Scientist: The starting design is an antibody Fv against a TIGR04540 family protein from Tissierellia, possibly one domain of it.

Target: MITYYKNQIDLANSLKNIIDKYWAMEVDEEEFIKYLKQVAEKNKDLLYKEGDYTTTVRQKLGVKRLGLLTKILENS

Starting design: VH: EVQLVESGGVLVKPGGSLKLSCAASGFTFSSYAMSWVRQTPEKRLEWVATINSKSSRIYYTDDVKGRFTVSRDNARNNLFLQMSHLRSEDTGIYYCSRIMGFAVAEFWGRGTTLTVSS VL: DIQMTQSPTSLSVSVGETVTITCRISENINFRLAWYQQKEGKSPQLLVYAADILEDGVPSRFSGSGSGTQYSLKINSLQSEDFGNYYCQHMYRYPSTFGGGTKVEIK

Predicted complex (target, then binder):
Amino acid sequence: MITYYKNQIDLANSLKNIIDKYWAMEVDEEEFIKYLKQVAEKNKDLLYKEGDYTTTVRQKLGVKRLGLLTKILENS
Amino acid sequence: EVQLVESGGVLVKPGGSLKLSCAASGFTFSSYAMSWVRQTPEKRLEWVATINSKSSRIYYTDDVKGRFTVSRDNARNNLFLQMSHLRSEDTGIYYCSRIMGFAVAEFWGRGTTLTVSS
Amino acid sequence: DIQMTQSPTSLSVSVGETVTITCRISENINFRLAWYQQKEGKSPQLLVYAADILEDGVPSRFSGSGSGTQYSLKINSLQSEDFGNYYCQHMYRYPSTFGGGTKVEIK
């Protein structure tokens, strides 16, 4: 799976897609958590702005997906 | 609105077989994992089985392995539980549920009652 | 199997009181805990997932907390519609198990 993204829209779409696959139980939880942590580490400038998620990521993911993402990243 | 309607629960003698159904509406059924959860007469909740959106990942509680089979028909928005070799301990209300993040049962159906008795 | 010990088994309380229900787990389940409410004659409904995240539409008087092997559900200023049974559930690994339930009833 791709872990580096060139822009915020591609990052946000990929995060939305993998979270939706996780909710559908189509991906293994250990691999899902590992992937999210790698993507967050490799794409900090696209994921965050001024200590918050970028507007594109917030809007594309929505509250529930952001809650999941935050929970996983805070407990790594 | 999300709706889950279970059916097929009846009185069955020990050793019998039965198939439960759950009709789903108000959401894209093929995009969600689904579960069966049962409630005993003593009001205890017991997870029974979980099936992912594509039926490629299926999990059962130990008590029902080899006796119960969960399946789904994504074209018709139906979840099923085929049960055989029924025991009195299988008596209860059977709920289907829609799964979300961390494998949590977000929405629950209305339930259908199975009684296994001589 | 992971064992779930839910306490108290029952509570008799008045509207406006604060209620705390506790779930103790036989191992560290790392926030993978949910709370459900079941009103008399109804199906269970999700209140809290991931230990402390409120489901959409759940009143803010409900809150979840805890970590590791102990988790709690708190109901501030209990309302008449809050009477019923409450269950915790872990989803840390299969098989998933529920707590034994807590009946919250009017005093």

How does it sit, numbering each chain sequentially?

Colleague: All structures and binding outcomes here are computed, not measured. The heavy-chain CDR-H2 loop meets target Ala24 at a helix end and the following loop residues Met25, Glu26 and Val27. Heavy-chain Ala33, Thr50, Asn52 and Tyr59 surround target Met25. On another target helix, Lys64 pairs with heavy-chain Glu106 and light-chain Glu55, and Lys71 with light-chain Asp52. Light-chain Arg32 forms a salt bridge with target Glu29.

Scientist: Heavy-chain Ser53 hydrogen-bonds to target Glu26 and, backbone to backbone, to Ala24. What does S53P do?

Colleague: It is predicted to be neutral and is not kept. Proline rests against target Ala24, but both bonds disappear, as does the one from heavy-chain Asn52 to target Met25. Proline has neither a hydroxyl nor a backbone NH, so these seem dispensable here.

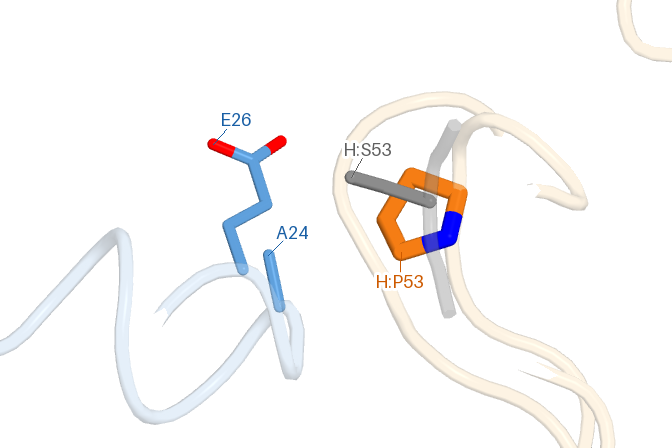
Heavy-chain S53P beside target Ala24 and Glu26, with the old side chain gray, the new one orange and target residues blue. In every panel, a dashed line is a polar contact in that particular model; the text follows the consensus of the predictions, so the two can differ.

Scientist: Light-chain Asn30, in CDR-L1, only grazes target Asn75. What about N30S?

Colleague: It scores level with the starting design, which stays. Serine is just as marginal a contact, suggesting that little depends on this side chain.

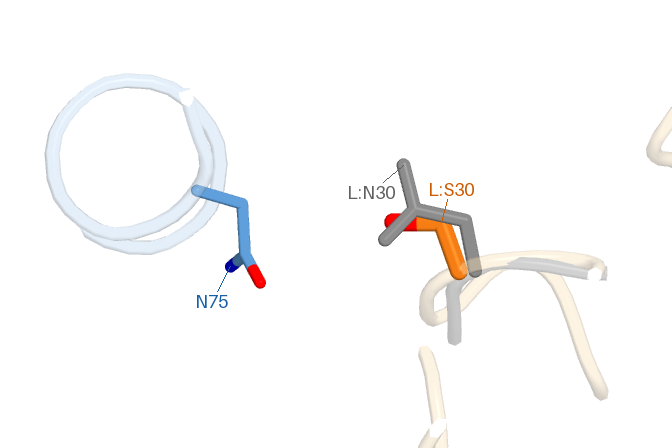
Light-chain N30S near target Asn75.

Scientist: And heavy-chain S53Y, replacing the serine bonded to target Ala24 and Glu26?

Colleague: That underperforms in silico and is dropped. Tyrosine lies against both residues without the hydrogen bonds, and heavy-chain Lys54 loses its packing against target Glu26. Since proline gives up those bonds harmlessly, the ring's bulk is the likelier problem.

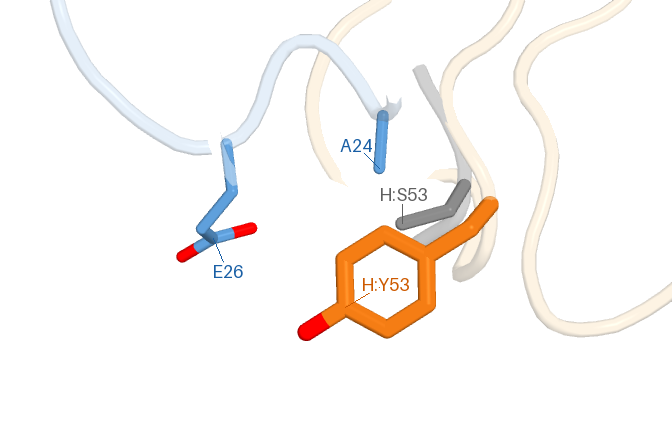
Heavy-chain S53Y with target Ala24 and Glu26.

Scientist: Light-chain Ile53, in CDR-L2, sits against target Gly67. How does I53L fare?

Colleague: It scores above the starting design and becomes the running best. Leucine covers the same glycine, while heavy-chain Lys54 loses its salt bridge to target Glu26. Glycine leaves a shallow patch on a helix, which leucine's branching may fit better, though the contacts show no clear gain.

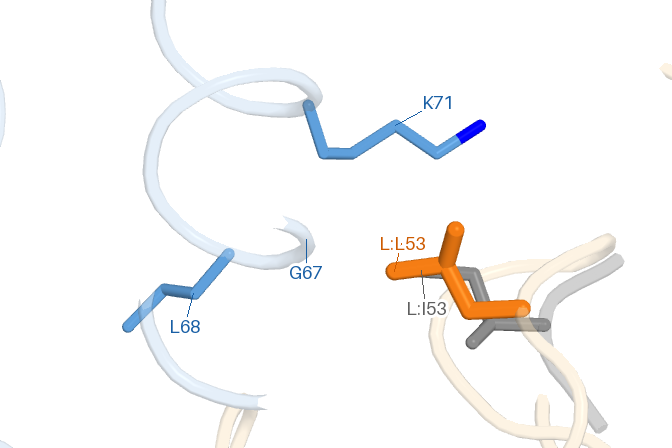
Light-chain I53L facing target Gly67, Leu68 and Lys71.

Scientist: Heavy-chain Lys54 now lies against target Glu26 and bonds to it through its backbone. What happens with K54R?

Colleague: Predicted affinity is about unchanged, so lysine stays. Arginine keeps those contacts and adds a salt bridge to the glutamate. The cost of stripping water from the charges may offset their attraction.

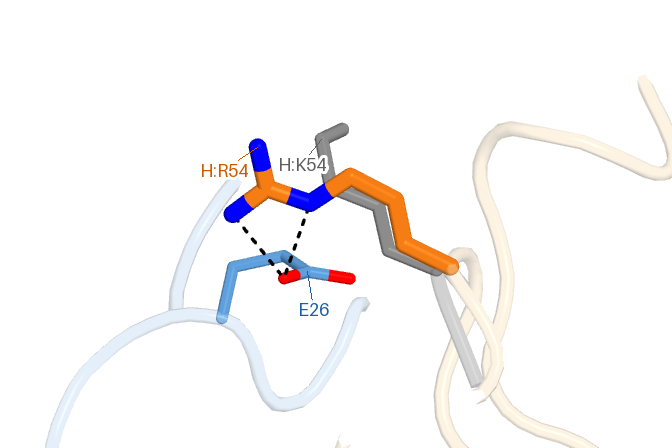
Heavy-chain K54R next to target Glu26.

Scientist: Light-chain Phe31 leans on target Lys71 and Asn75. What is the prediction for F31T?

Colleague: The variant is expected to be a weaker binder, and phenylalanine is retained. Threonine hardly reaches target Lys71, although light-chain Leu53 now touches that lysine. Heavy-chain Arg57 also loses a bond to the backbone of target Val27. The broad ring probably covers the lysine's hydrocarbon stem in a way threonine cannot.

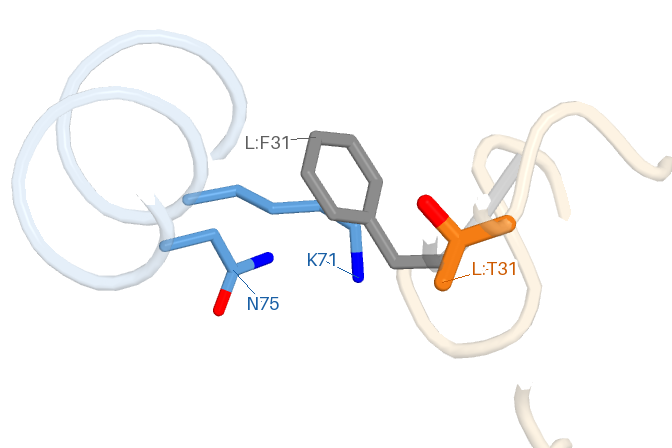
Light-chain F31T with target Lys71 and Asn75.

Scientist: In CDR-H3, heavy-chain Ile99 just brushes target Trp23. What does I99T bring?

Colleague: It is predicted to be beneficial and joins the running best. Threonine itself makes little contact, but heavy-chain Gly101 gains a backbone-to-backbone hydrogen bond with target Trp23, while light-chain Ala50 loses its bond to target Lys71. The benefit may be indirect, arising from how the loop settles.

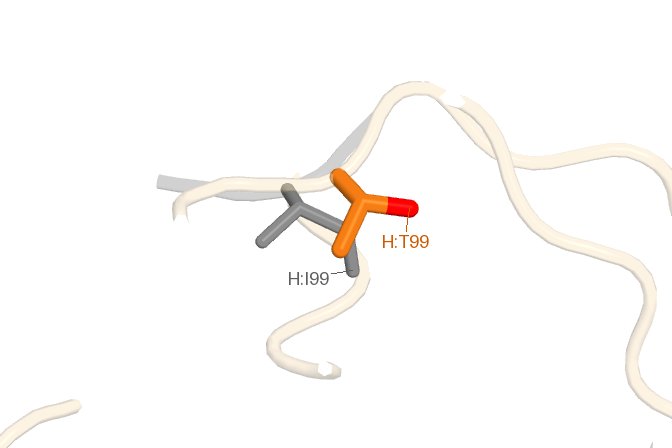
Heavy-chain I99T, with no target residue close enough to draw.

Scientist: Heavy-chain Phe102 starts out against target Leu68 and Ile72, but in the running best only skims Met25. And F102P?

Colleague: It scores about the same and is not adopted. Proline settles against target Tyr22, so a compact nonpolar ring can apparently stand in for the aromatic one.

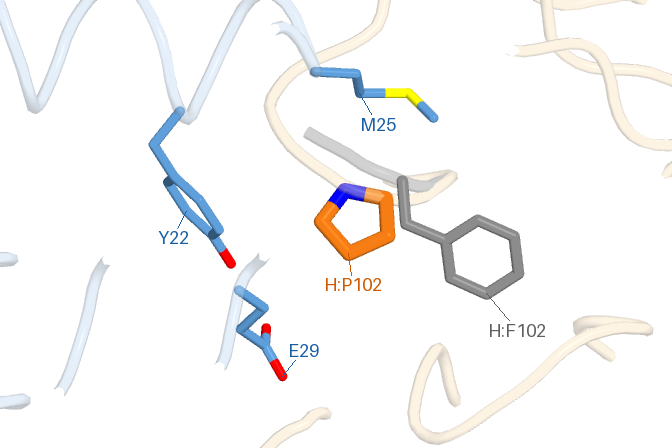
Heavy-chain F102P among target Tyr22, Met25 and Glu29.

Scientist: Heavy-chain Ser53 still hydrogen-bonds to target Glu26. How does S53E compare?

Colleague: It scores far below the running best and is discarded. No reliable binding pose emerges, so its contacts are unknown. A longer, negatively charged side chain would plausibly crowd this spot and repel target Glu26.

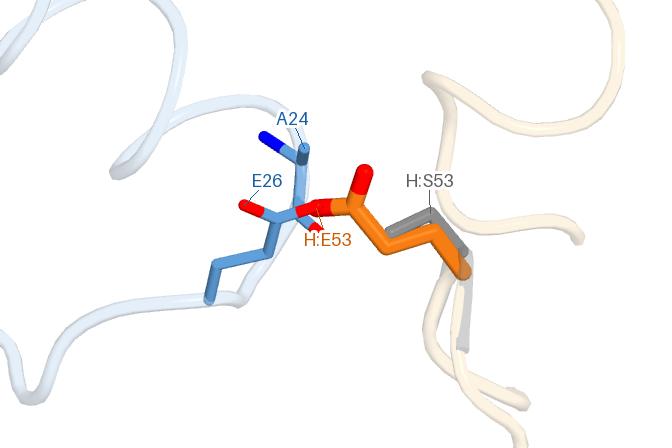
Heavy-chain S53E laid onto the earlier design's pose, with target Ala24 and Glu26.

Scientist: What about heavy-chain S53A, at that same contact with target Glu26?

Colleague: This substitution is predicted to be neutral, and serine remains. Alanine uses its backbone to bond with target Glu26 and the backbone of Ala24. Taken together, the variants suggest that being small and uncharged matters more here than having a hydroxyl.

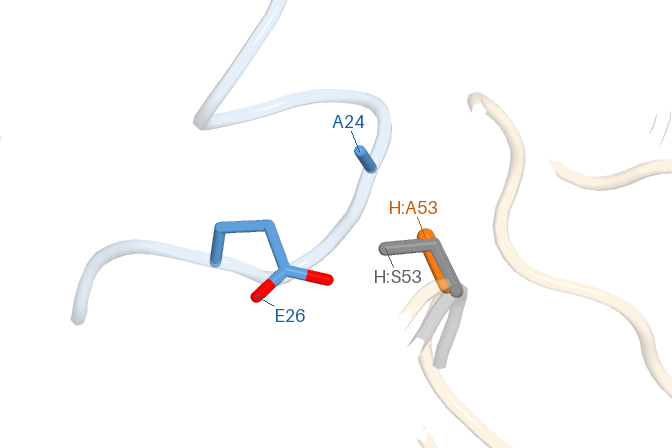
Heavy-chain S53A beside target Ala24 and Glu26.

Scientist: Light-chain Tyr49, a framework residue, lies along target Lys64. What does Y49M do?

Colleague: It performs comparably in silico, leaving tyrosine in place. Methionine makes the same contact, so either side chain seems to offer enough nonpolar surface for the lysine's stem.

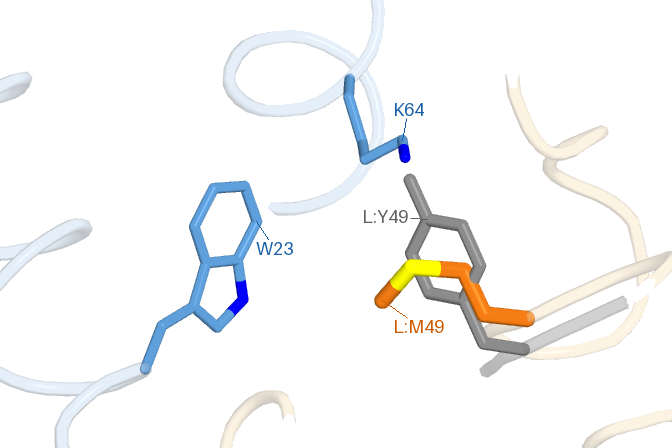
Light-chain Y49M with target Trp23 and Lys64.

Scientist: Light-chain Glu55 forms a salt bridge with that lysine. What follows from E55D?

Colleague: Affinity is expected to hold steady, and glutamate stays. Aspartate preserves the bridge, and light-chain Tyr49 gains a hydrogen bond to the backbone of target Lys64. With the charge conserved, the exact reach appears unimportant.

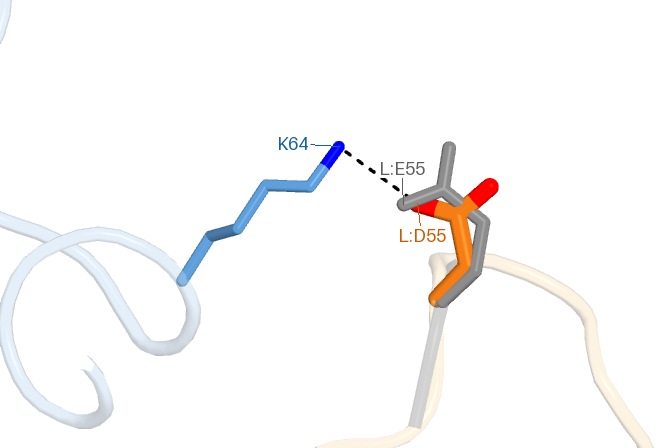
Light-chain E55D opposite target Lys64.

Scientist: Heavy-chain Asn52 touches target Met25 and hydrogen-bonds to its backbone. How does N52D fare?

Colleague: It is expected to reduce affinity sharply and is rejected. The predicted pose is too uncertain to read contacts from. Aspartate has nearly asparagine's shape, but its side chain cannot donate a hydrogen bond, and it brings negative charge near target Glu26. Either could be responsible.

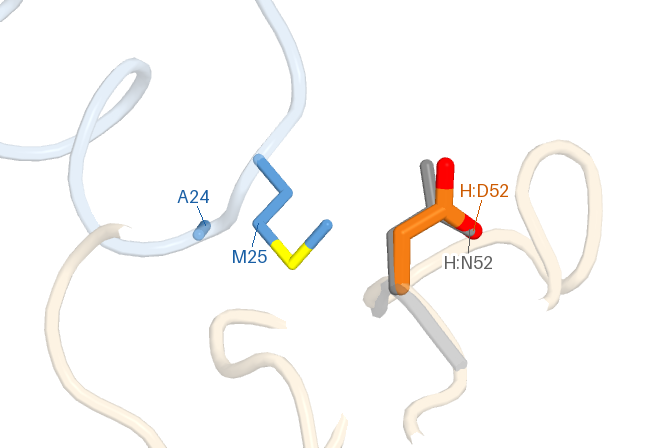
Heavy-chain N52D with target Ala24 and Met25.

Scientist: The next trial is heavy-chain S56T + light-chain M91N, in CDR-H2 and CDR-L3. Neither original residue touches the target consistently. What happens?

Colleague: The pair outperforms the running best in silico, and both are carried forward. Neither new residue makes a lasting contact, but heavy-chain Phe102 now rests against target Met25. Altered loop support is a possible reason, and the credit cannot be assigned to either substitution alone.

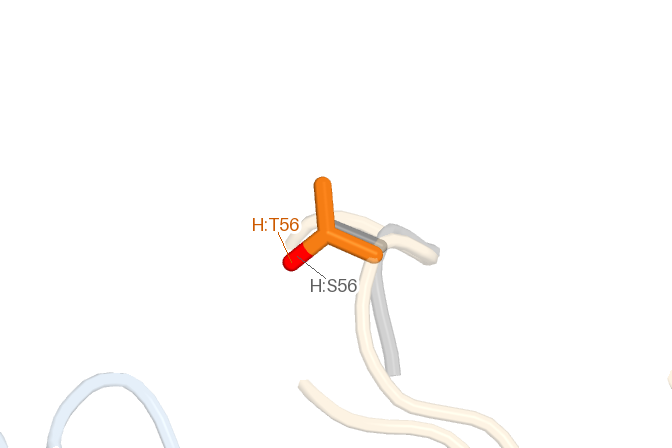
Heavy-chain S56T, with no target residue near enough to show.

Scientist: Then consider heavy-chain F102G + light-chain R32H. The phenylalanine touches target Met25, and the arginine pairs with target Glu29. What is the outcome?

Colleague: Together they are predicted to be deleterious, so neither is kept. Glycine scarcely reaches the methionine, and histidine touches and hydrogen-bonds to the glutamate without a salt bridge. Heavy-chain residues 52 to 54 gain bonds to target Glu26, while heavy-chain Ser53 loses its backbone bond to target Ala24. Lost packing, a looser loop or the missing charge could each contribute, and this trial cannot separate them.

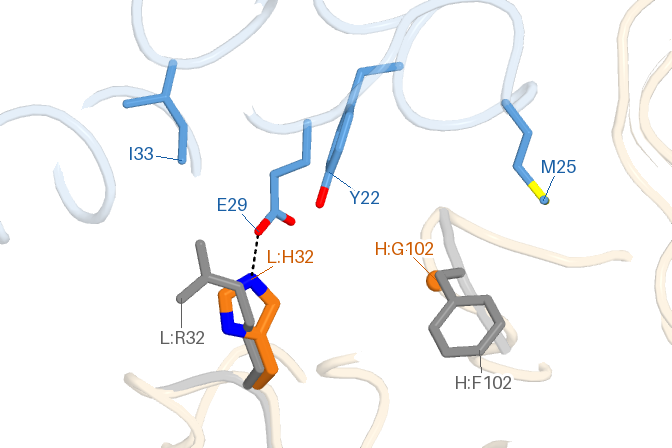
Heavy-chain F102G + light-chain R32H with target Tyr22, Met25, Glu29 and Ile33.

Scientist: Heavy-chain Ser55, in CDR-H2, has no persistent target contact. What about S55G?

Colleague: It is expected to enhance affinity and enters the running best. Glycine makes no steady contact either, but its neighbours shift. Heavy-chain Asn52 trades its bond to the target Met25 backbone for a bond and packing with Glu26, which the heavy-chain Ser53 backbone also engages. Heavy-chain Arg57 leaves target Val27. Glycine permits backbone angles that are awkward for other residues, which may help the loop turn around the glutamate.

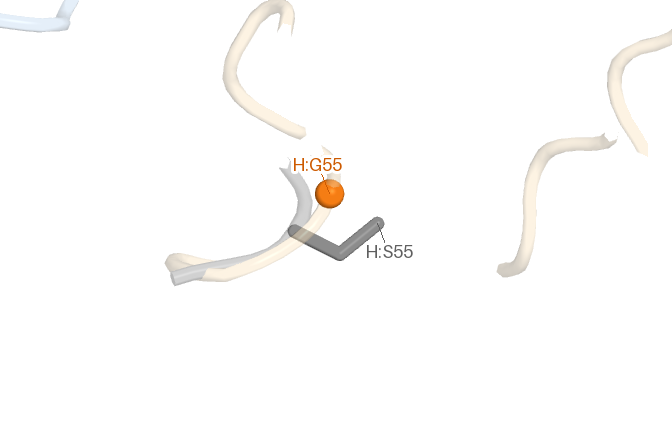
Heavy-chain S55G, with no target residue within drawing range.

Scientist: Which design comes out best overall?

Colleague: The one carrying heavy-chain S55G + S56T + I99T and light-chain I53L + M91N. It scores far above the starting design, and its interface is confidently predicted.

Final design: VH: EVQLVESGGVLVKPGGSLKLSCAASGFTFSSYAMSWVRQTPEKRLEWVATINSKGTRIYYTDDVKGRFTVSRDNARNNLFLQMSHLRSEDTGIYYCSRTMGFAVAEFWGRGTTLTVSS VL: DIQMTQSPTSLSVSVGETVTITCRISENINFRLAWYQQKEGKSPQLLVYAADLLEDGVPSRFSGSGSGTQYSLKINSLQSEDFGNYYCQHNYRYPSTFGGGTKVEIK

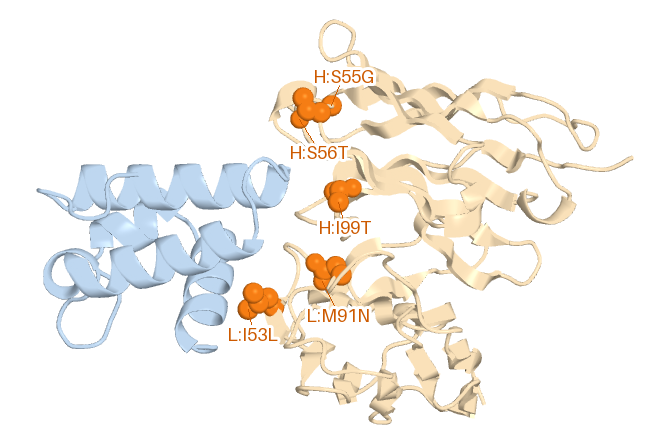
The whole final complex, with the target pale blue, the binder pale orange and side chains that differ from the start as orange spheres.

Scientist: So what does this target want from a binder?

Colleague: Around target Ala24 to Glu26, the predictions favor a close-fitting CDR-H2, with heavy-chain Asn52 and a small, uncharged residue at 53. Heavy-chain Ala33, Thr50, Tyr59 and Phe102 enclose target Met25, though proline is tolerated at 102.

The target's helical lysines are met with both charge and packing. For Lys64, these come from heavy-chain Glu106 and Met100, an acid at light-chain 55, and tyrosine or methionine at light-chain 49. For Lys71, they come from light-chain Asp52, Ala50 and the Phe31 ring. Light-chain Leu53 is preferred over isoleucine against target Gly67, and light-chain Arg32 complements target Glu29.

The predictions also favor residues that probably shape the loops: heavy-chain Gly55 and Thr99, and heavy-chain Thr56 together with light-chain Asn91. They disfavor acids at heavy-chain 52 or 53 most strongly, and also a bulky ring at heavy-chain 53, shrinking light-chain Phe31 to threonine, and giving up heavy-chain Phe102 and light-chain Arg32 together for glycine and histidine.